Mutations in a minibinder against a DUF4314 domain-containing protein

The target was a DUF4314 domain-containing protein, or possibly one domain of it, with the sequence: MTFPSREIVERVRREYPAGTRVRLEKMDDCQAPPIGTEGVVEGVDDTASLMVRWSNGSHLHVIYGEDEVRRI

The starting design was a 93-residue minibinder: MINKLKKLFKEGGELEESSPNISLKIKQKERDGIKYLQIIIAINGRRNAIYARLVDENTVSILAGGYNSEEIEIPLKVLAEIIDKIIDLIKSQ

Co-folded model of the target and the binder:
Amino acid sequence: MTFPSREIVERVRREYPAGTRVRLEKMDDCQAPPIGTEGVVEGVDDTASLMVRWSNGSHLHVIYGEDEVRRI
Amino acid sequence: MINKLKKLFKEGGELEESSPNISLKIKQKERDGIKYLQIIIAINGRRNAIYARLVDENTVSILAGGYNSEEIEIPLKVLAEIIDKIIDLIKSQ
């Protein structure tokens, strides 16, 4: 049994296909882009983390259950 | 570090250390009655989660991100040593 579950991973992959545009709403990390930064989803891994190319040039992953984004 | 990790697994809580270019956050999570640790490591603009569950008193099972990921078992002391080294690096910044 994986954490997050396969159902969650599958749901996140359906919601955030590659190319999806997102805006950062929450990421409590000193390296995080500012809240409101836009990015493009490049993929979703087996732990339901979003791989994002942020407009400020960073590639910080969005961690399931910790960080928050909004589709735009 | 071993005792801190055991306390996190058993009692919950959070451990956090950071510097401008390196951060570490460990939180206890629970799903379906199974307690595990979410270990978030960010280094030089790259950020990932590692998930750990206690298999027995001395062994953890680790899952990291990626595709076709599989759990591997390692000694708890090895995980503790890795975390100690990350903290040492953070504090040396």

The site lay mostly on target loops. It combined acidic residues (Asp28, Asp29, Glu66 and Asp67), hydrophobic side chains such as Phe3 and Ile63, and accessible backbone from Val44 to Asp46. The binder faced it with several strands and their adjoining loops.

All structures, and all gains, losses and neutral effects described here, were computational estimates rather than measurements. Each round mutated the working design, meaning the best binder so far, and was judged against it.

Round 1 made I43V on the binder's third strand, where isoleucine only grazed target Gln31. Computed binding was essentially unaltered, and the working design stayed. Valine was just as peripheral, suggesting that the missing methyl group had contributed little.

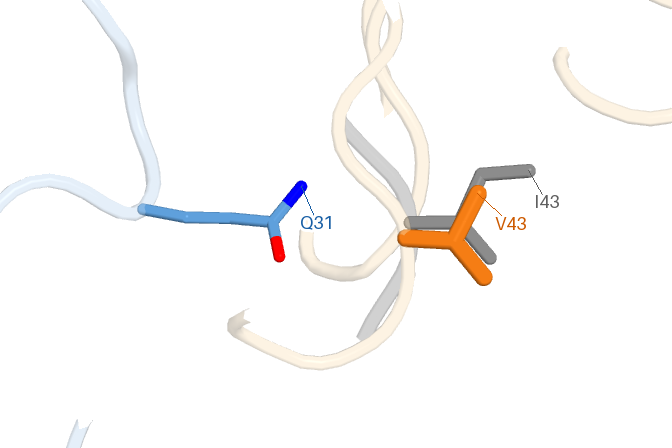
I43V beside target Gln31, with the old side chain gray, the new one orange and target residues blue, as in all close-ups. Only one of the repeated predictions is pictured each time, with dashes for its possible hydrogen bonds; only those that persist from model to model count as bonds in the text.

Round 2 made R47G on the fourth strand. The arginine had formed salt bridges with target Asp29 and Asp67, lain against Met27, Asp29 and Leu60, and hydrogen-bonded with His61. Of the two designs, the working design was the better predicted binder. The variant could not be placed reliably on the target, so its contacts were uncertain, but glycine could supply neither the charge nor the packing that presumably suited this acidic patch.

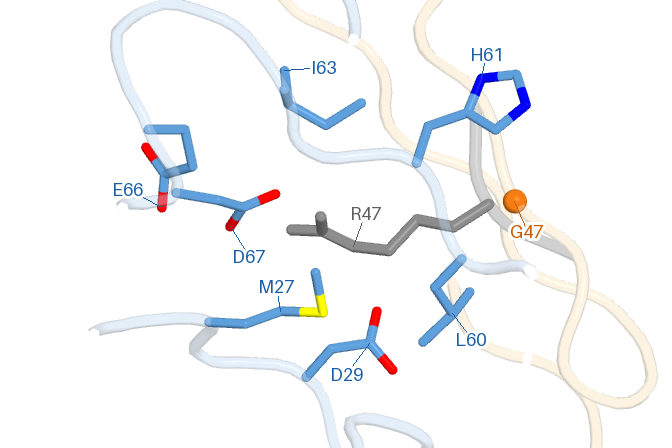
R47G with target Met27, Asp29, Leu60, His61 and Asp67.

Round 3 made R46L at the neighbouring position, whose arginine only brushed target His59 and Leu60. The predicted consequence was strengthened binding, and R46L was carried forward. Leucine made no lasting target contact, although binder Lys25 and Lys29 gained hydrogen bonds to the target backbone and binder Arg53 settled against target Phe3. The benefit may have been indirect.

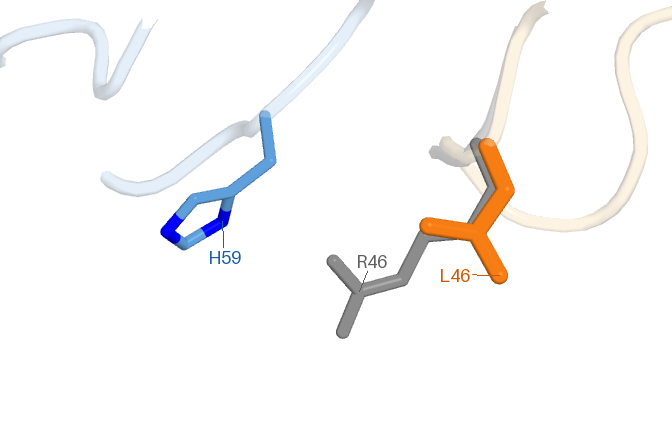
R46L near target His59.

Round 4 made Q38R on the third strand, where glutamine hydrogen-bonded to the backbone of target Tyr64. Modelled affinity improved, and Q38R joined the working design. Arginine kept that bond while adding packing and a salt bridge with target Glu66. Its length and positive charge probably let it serve both partners at once.

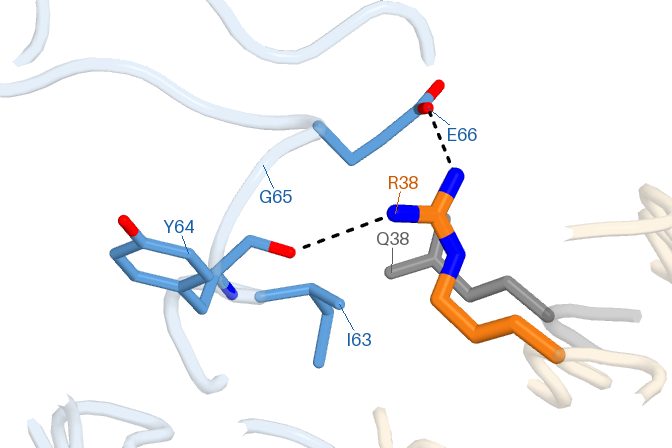
Q38R with target Ile63, Tyr64, Gly65 and Glu66.

Round 5 made R31V on the second strand. This arginine had hydrogen-bonded to the backbone of target Thr2 and rested against Phe3 and Ser5. Weaker binding was computed, and the mutation was dropped. Valine retained only the Phe3 contact, probably because it was short and had no side-chain hydrogen-bond donor.

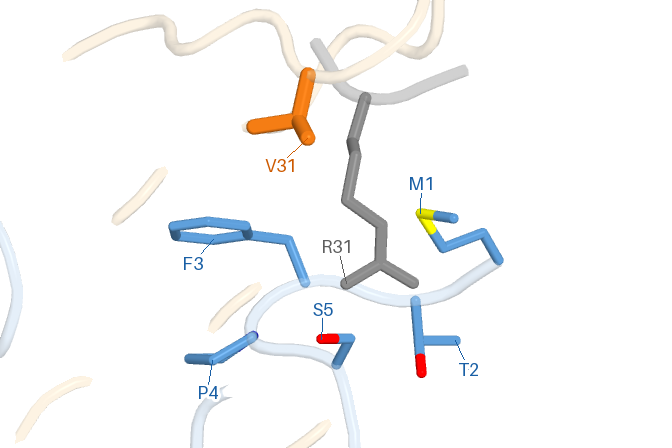
R31V with target Met1 to Ser5.

Round 6 combined N21H and Y51L. Binder Asn21, in a loop, had bonded through its backbone to target Gln31, while binder Tyr51, on the fourth strand, lay against target Phe3, Pro4 and Thr47. The working design was predicted to be by far the better binder of the two. Histidine kept the backbone bond, but leucine no longer reached target Pro4, and binder Arg31 lost its contacts. Poorer packing around the target's N-terminus was a plausible cause, although neither mutation was tested alone.

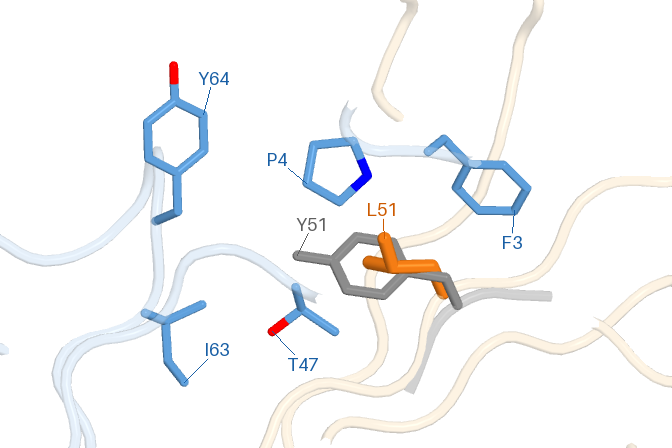
Y51L with target Phe3, Pro4, Thr47, Ile63 and Tyr64.

Round 7 made R31Y, again replacing the arginine that engaged target Thr2, Phe3 and Ser5. The modelled effect was weakened binding, so arginine stayed. Tyrosine lay against target Phe3 and Ile8 but made no bond to the Thr2 backbone. As with valine, packing alone apparently did not replace the arginine's interactions.

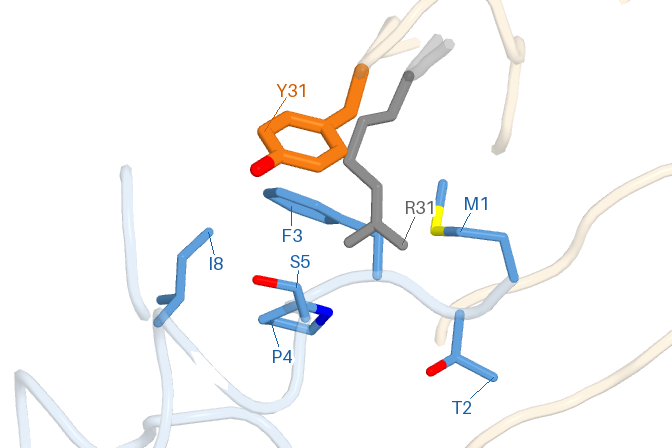
R31Y with target Met1 to Ser5 and Ile8.

Round 8 paired R53Y on the fourth strand with A64V on the fifth. The arginine had been in marginal contact with target Phe3, and the alanine with target Thr47. Predicted affinity rose, and both mutations were kept. Tyrosine packed against Phe3, while valine remained at the fringe of Thr47; binder Ile34 and Leu63 also regained packing against those two target residues, respectively. An aromatic partner for Phe3 and valine's preference for strands could each have helped, but their contributions were not separated.

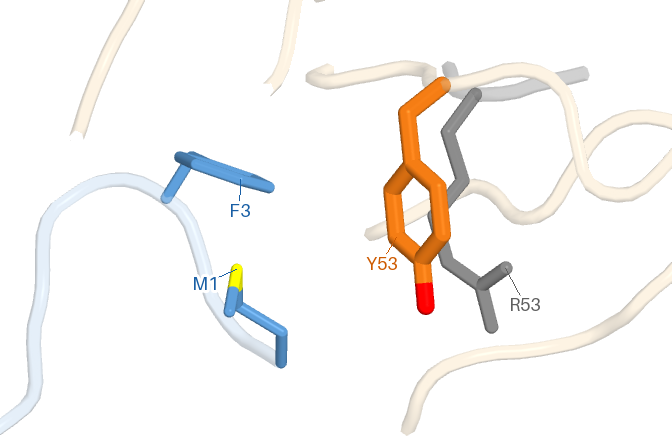
R53Y with target Met1 and Phe3.

Round 9 made P20I in a binder loop, where proline lightly touched target Cys30 and Gln31. Computed binding was much weaker, and proline was retained. Isoleucine found no stable target contact, and packing was lost elsewhere at target Glu66 and Thr2. Proline restricts the backbone, so it may have mattered by holding the loop in shape.

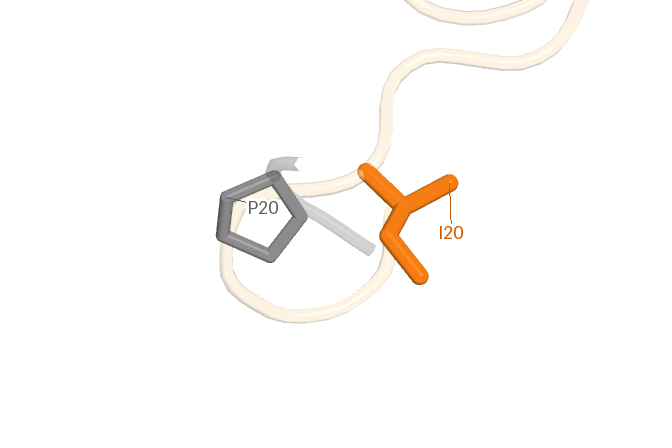
P20I with the old binder laid onto the new pose and no target residue near enough to draw.

Round 10 made I34V on the third strand, where isoleucine rested on target Met1 and Phe3. Neither design was clearly the better predicted binder, so the working design stood. Valine kept both contacts, suggesting that a slightly smaller branched side chain sufficed.

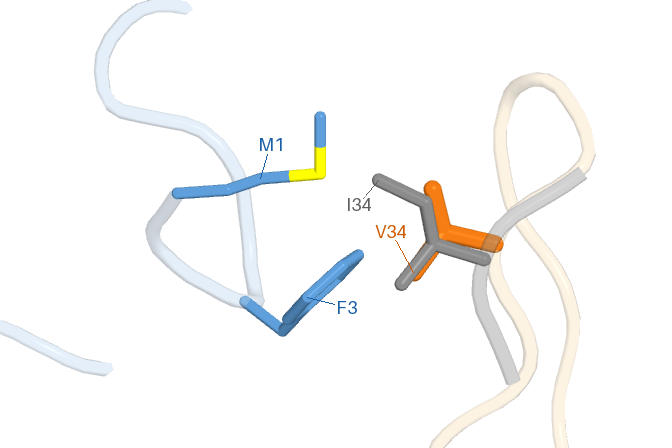
I34V with target Met1 and Phe3.

Round 11 made E71W in a loop, where glutamate hydrogen-bonded to the backbone of target Met1 and lay against Thr2. The predicted result was greatly weakened binding, and the mutation was discarded. Tryptophan only skimmed target Thr2 and Phe3, and binder Arg31 lost its hold on target Thr2 and Ser5. Although binder Tyr53 gained contacts, the bulky ring seemed to disturb the fit around the target's N-terminus.

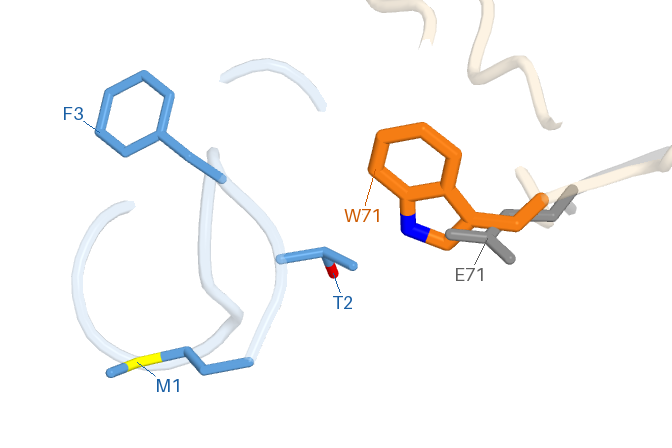
E71W with target Met1, Thr2 and Phe3.

Round 12 made S69G, replacing a loop serine that packed against target Asp46 and bonded to it through the binder backbone. Modelled affinity fell sharply, and serine stayed. Glycine kept the bond but not the packing, and binder Gly66 and Tyr67 lost hydrogen bonds to target Asp45 and Val44, respectively, though Tyr67 gained one to target Asp46. Glycine's flexibility probably loosened a loop that relied on precise backbone placement.

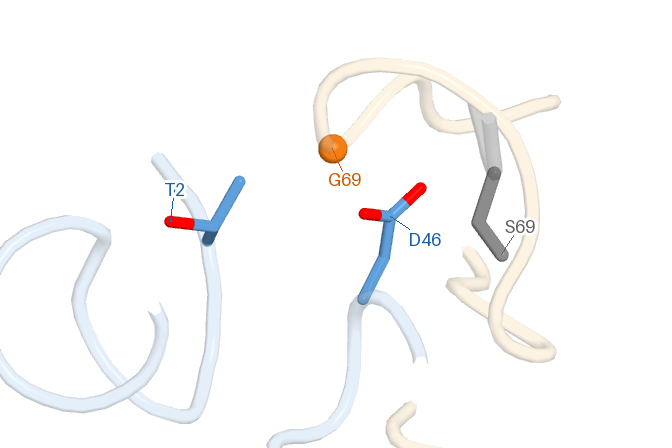
S69G with target Thr2 and Asp46, the old binder laid onto the new pose.

Round 13 made Y36V on the third strand, where tyrosine lay against target Phe3. Far weaker binding was computed, leaving the working design unchanged. Valine still reached Phe3, but binder Ile34 lost contact with it, and binder Leu63 parted from target Thr2. The larger tyrosine may have supported this whole cluster.

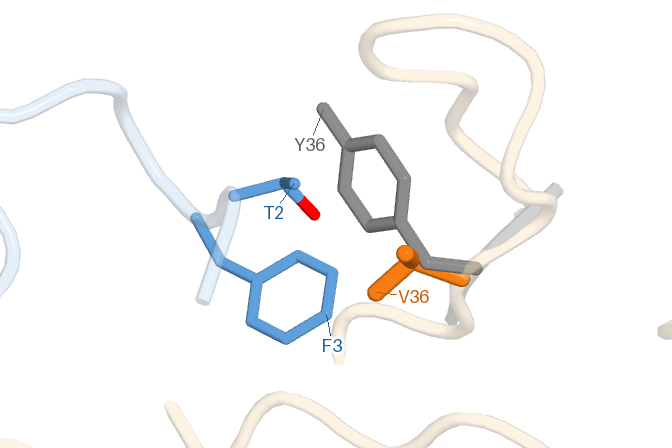
Y36V with target Thr2 and Phe3.

Round 14 made R31E, reversing the charge of the residue that met target Thr2, Phe3 and Ser5. Of the two, the working design was expected to bind better. Glutamate kept only the Phe3 packing. Valine, tyrosine and glutamate had all lost the Thr2 backbone bond and the Ser5 contact, pointing to arginine's reach and hydrogen-bond donors as the likely advantage.

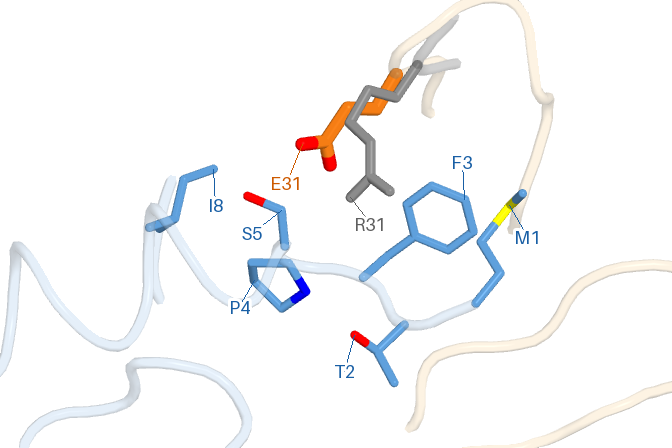
R31E with target Met1 to Ser5 and Ile8.

Round 15 made V64T, where valine sat at the edge of contact with target Thr47. The modelled consequence was weakened binding, and valine was kept. The similarly shaped threonine touched Thr47 just as lightly, so the contacts did not explain the loss. Its hydroxyl may have been less suited to the binder's own packing.

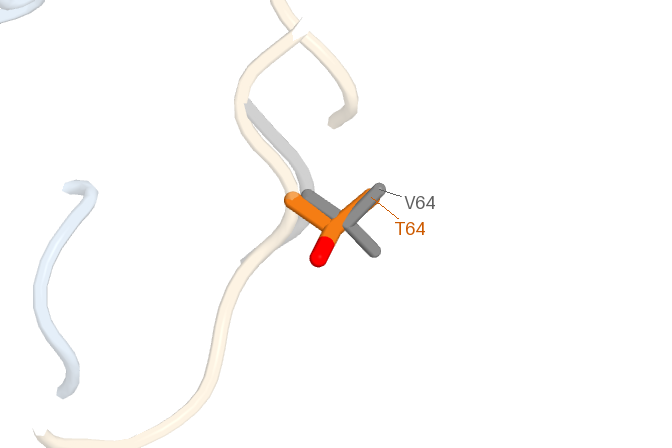
V64T, with no target residue near enough to draw.

Round 16 combined R38M and N68Y. The arginine had engaged target Glu66 and the Tyr64 backbone, and the loop asparagine had bonded through its own backbone to target Asp46. Predicted affinity worsened greatly, and neither mutation was adopted. Methionine kept the Glu66 packing without the salt bridge or hydrogen bond, while tyrosine merely grazed Asp46. Lost polar contacts at either position, or both, could have been responsible.

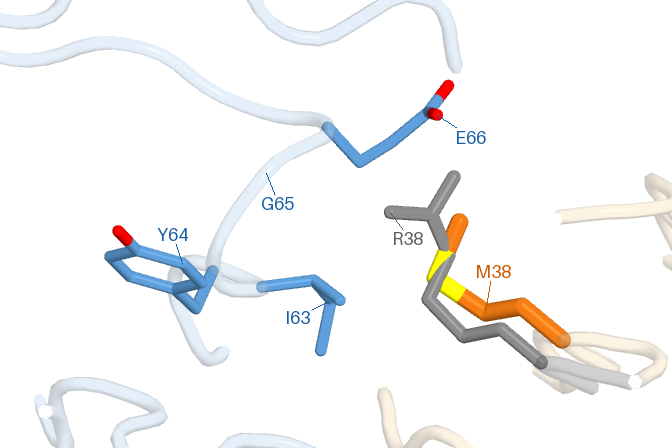
R38M with target Ile63, Tyr64, Gly65 and Glu66.

Round 17 made Y67F in a loop, where tyrosine hydrogen-bonded to the backbone of target Val44 and packed against Val44, Asp45 and Met51. Computed binding was about the same, and the working design was retained. Phenylalanine preserved the packing without the hydrogen bond, suggesting that the hydroxyl was dispensable.

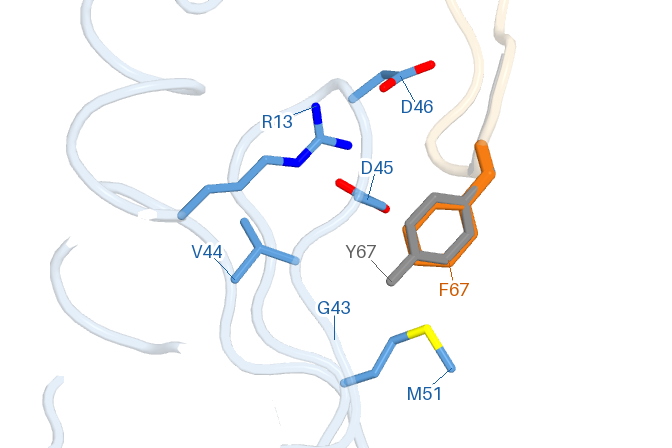
Y67F with target Arg13, Val44, Asp45 and Met51.

The best design overall came from round 8 and carried Q38R, R46L, R53Y and A64V. It was predicted to bind far better than the starting design, with a confidently modelled interface. Its sequence was: MINKLKKLFKEGGELEESSPNISLKIKQKERDGIKYLRIIIAINGLRNAIYAYLVDENTVSILVGGYNSEEIEIPLKVLAEIIDKIIDLIKSQ

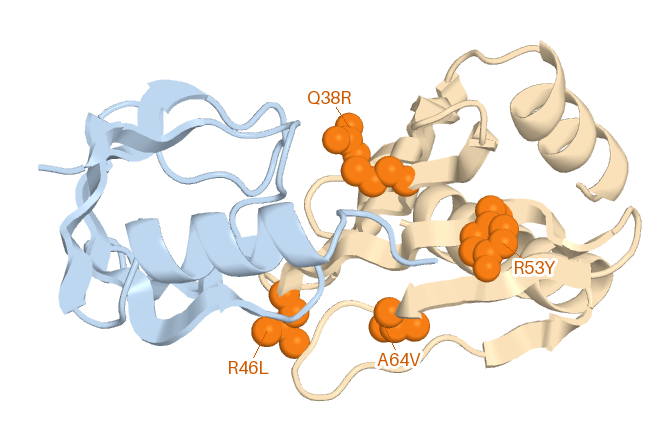
The final complex, with the target pale blue, the binder pale orange and side chains that differ from the start as orange spheres.

Taken together, the predictions favored positive side chains facing the target's acidic loops: binder Arg47 against target Asp29 and Asp67, and binder Arg38 against target Glu66. Binder Lys25 and Lys27 added salt bridges but were not tested. Around target Phe3, the favored binder offered tyrosines at positions 36, 51 and 53, isoleucine or valine at 34, and arginine at 31 and glutamate at 71 to bond with the nearby target backbone. The evidence for positions 51 and 53 came only from paired mutations. Along target Val44 to Asp46, the predictions favored a binder loop with its backbone bonds intact, serine at 69 and either tyrosine or phenylalanine at 67.

Binder positions with little direct contact also counted, with proline preferred to isoleucine at 20, leucine to arginine at 46, and valine to threonine at 64. The predictions argued against giving up the arginines at 31 and 47, and most strongly against replacing Pro20, shrinking Tyr36, placing glycine at 69 or a bulky ring at 71, and the paired changes N21H with Y51L and R38M with N68Y.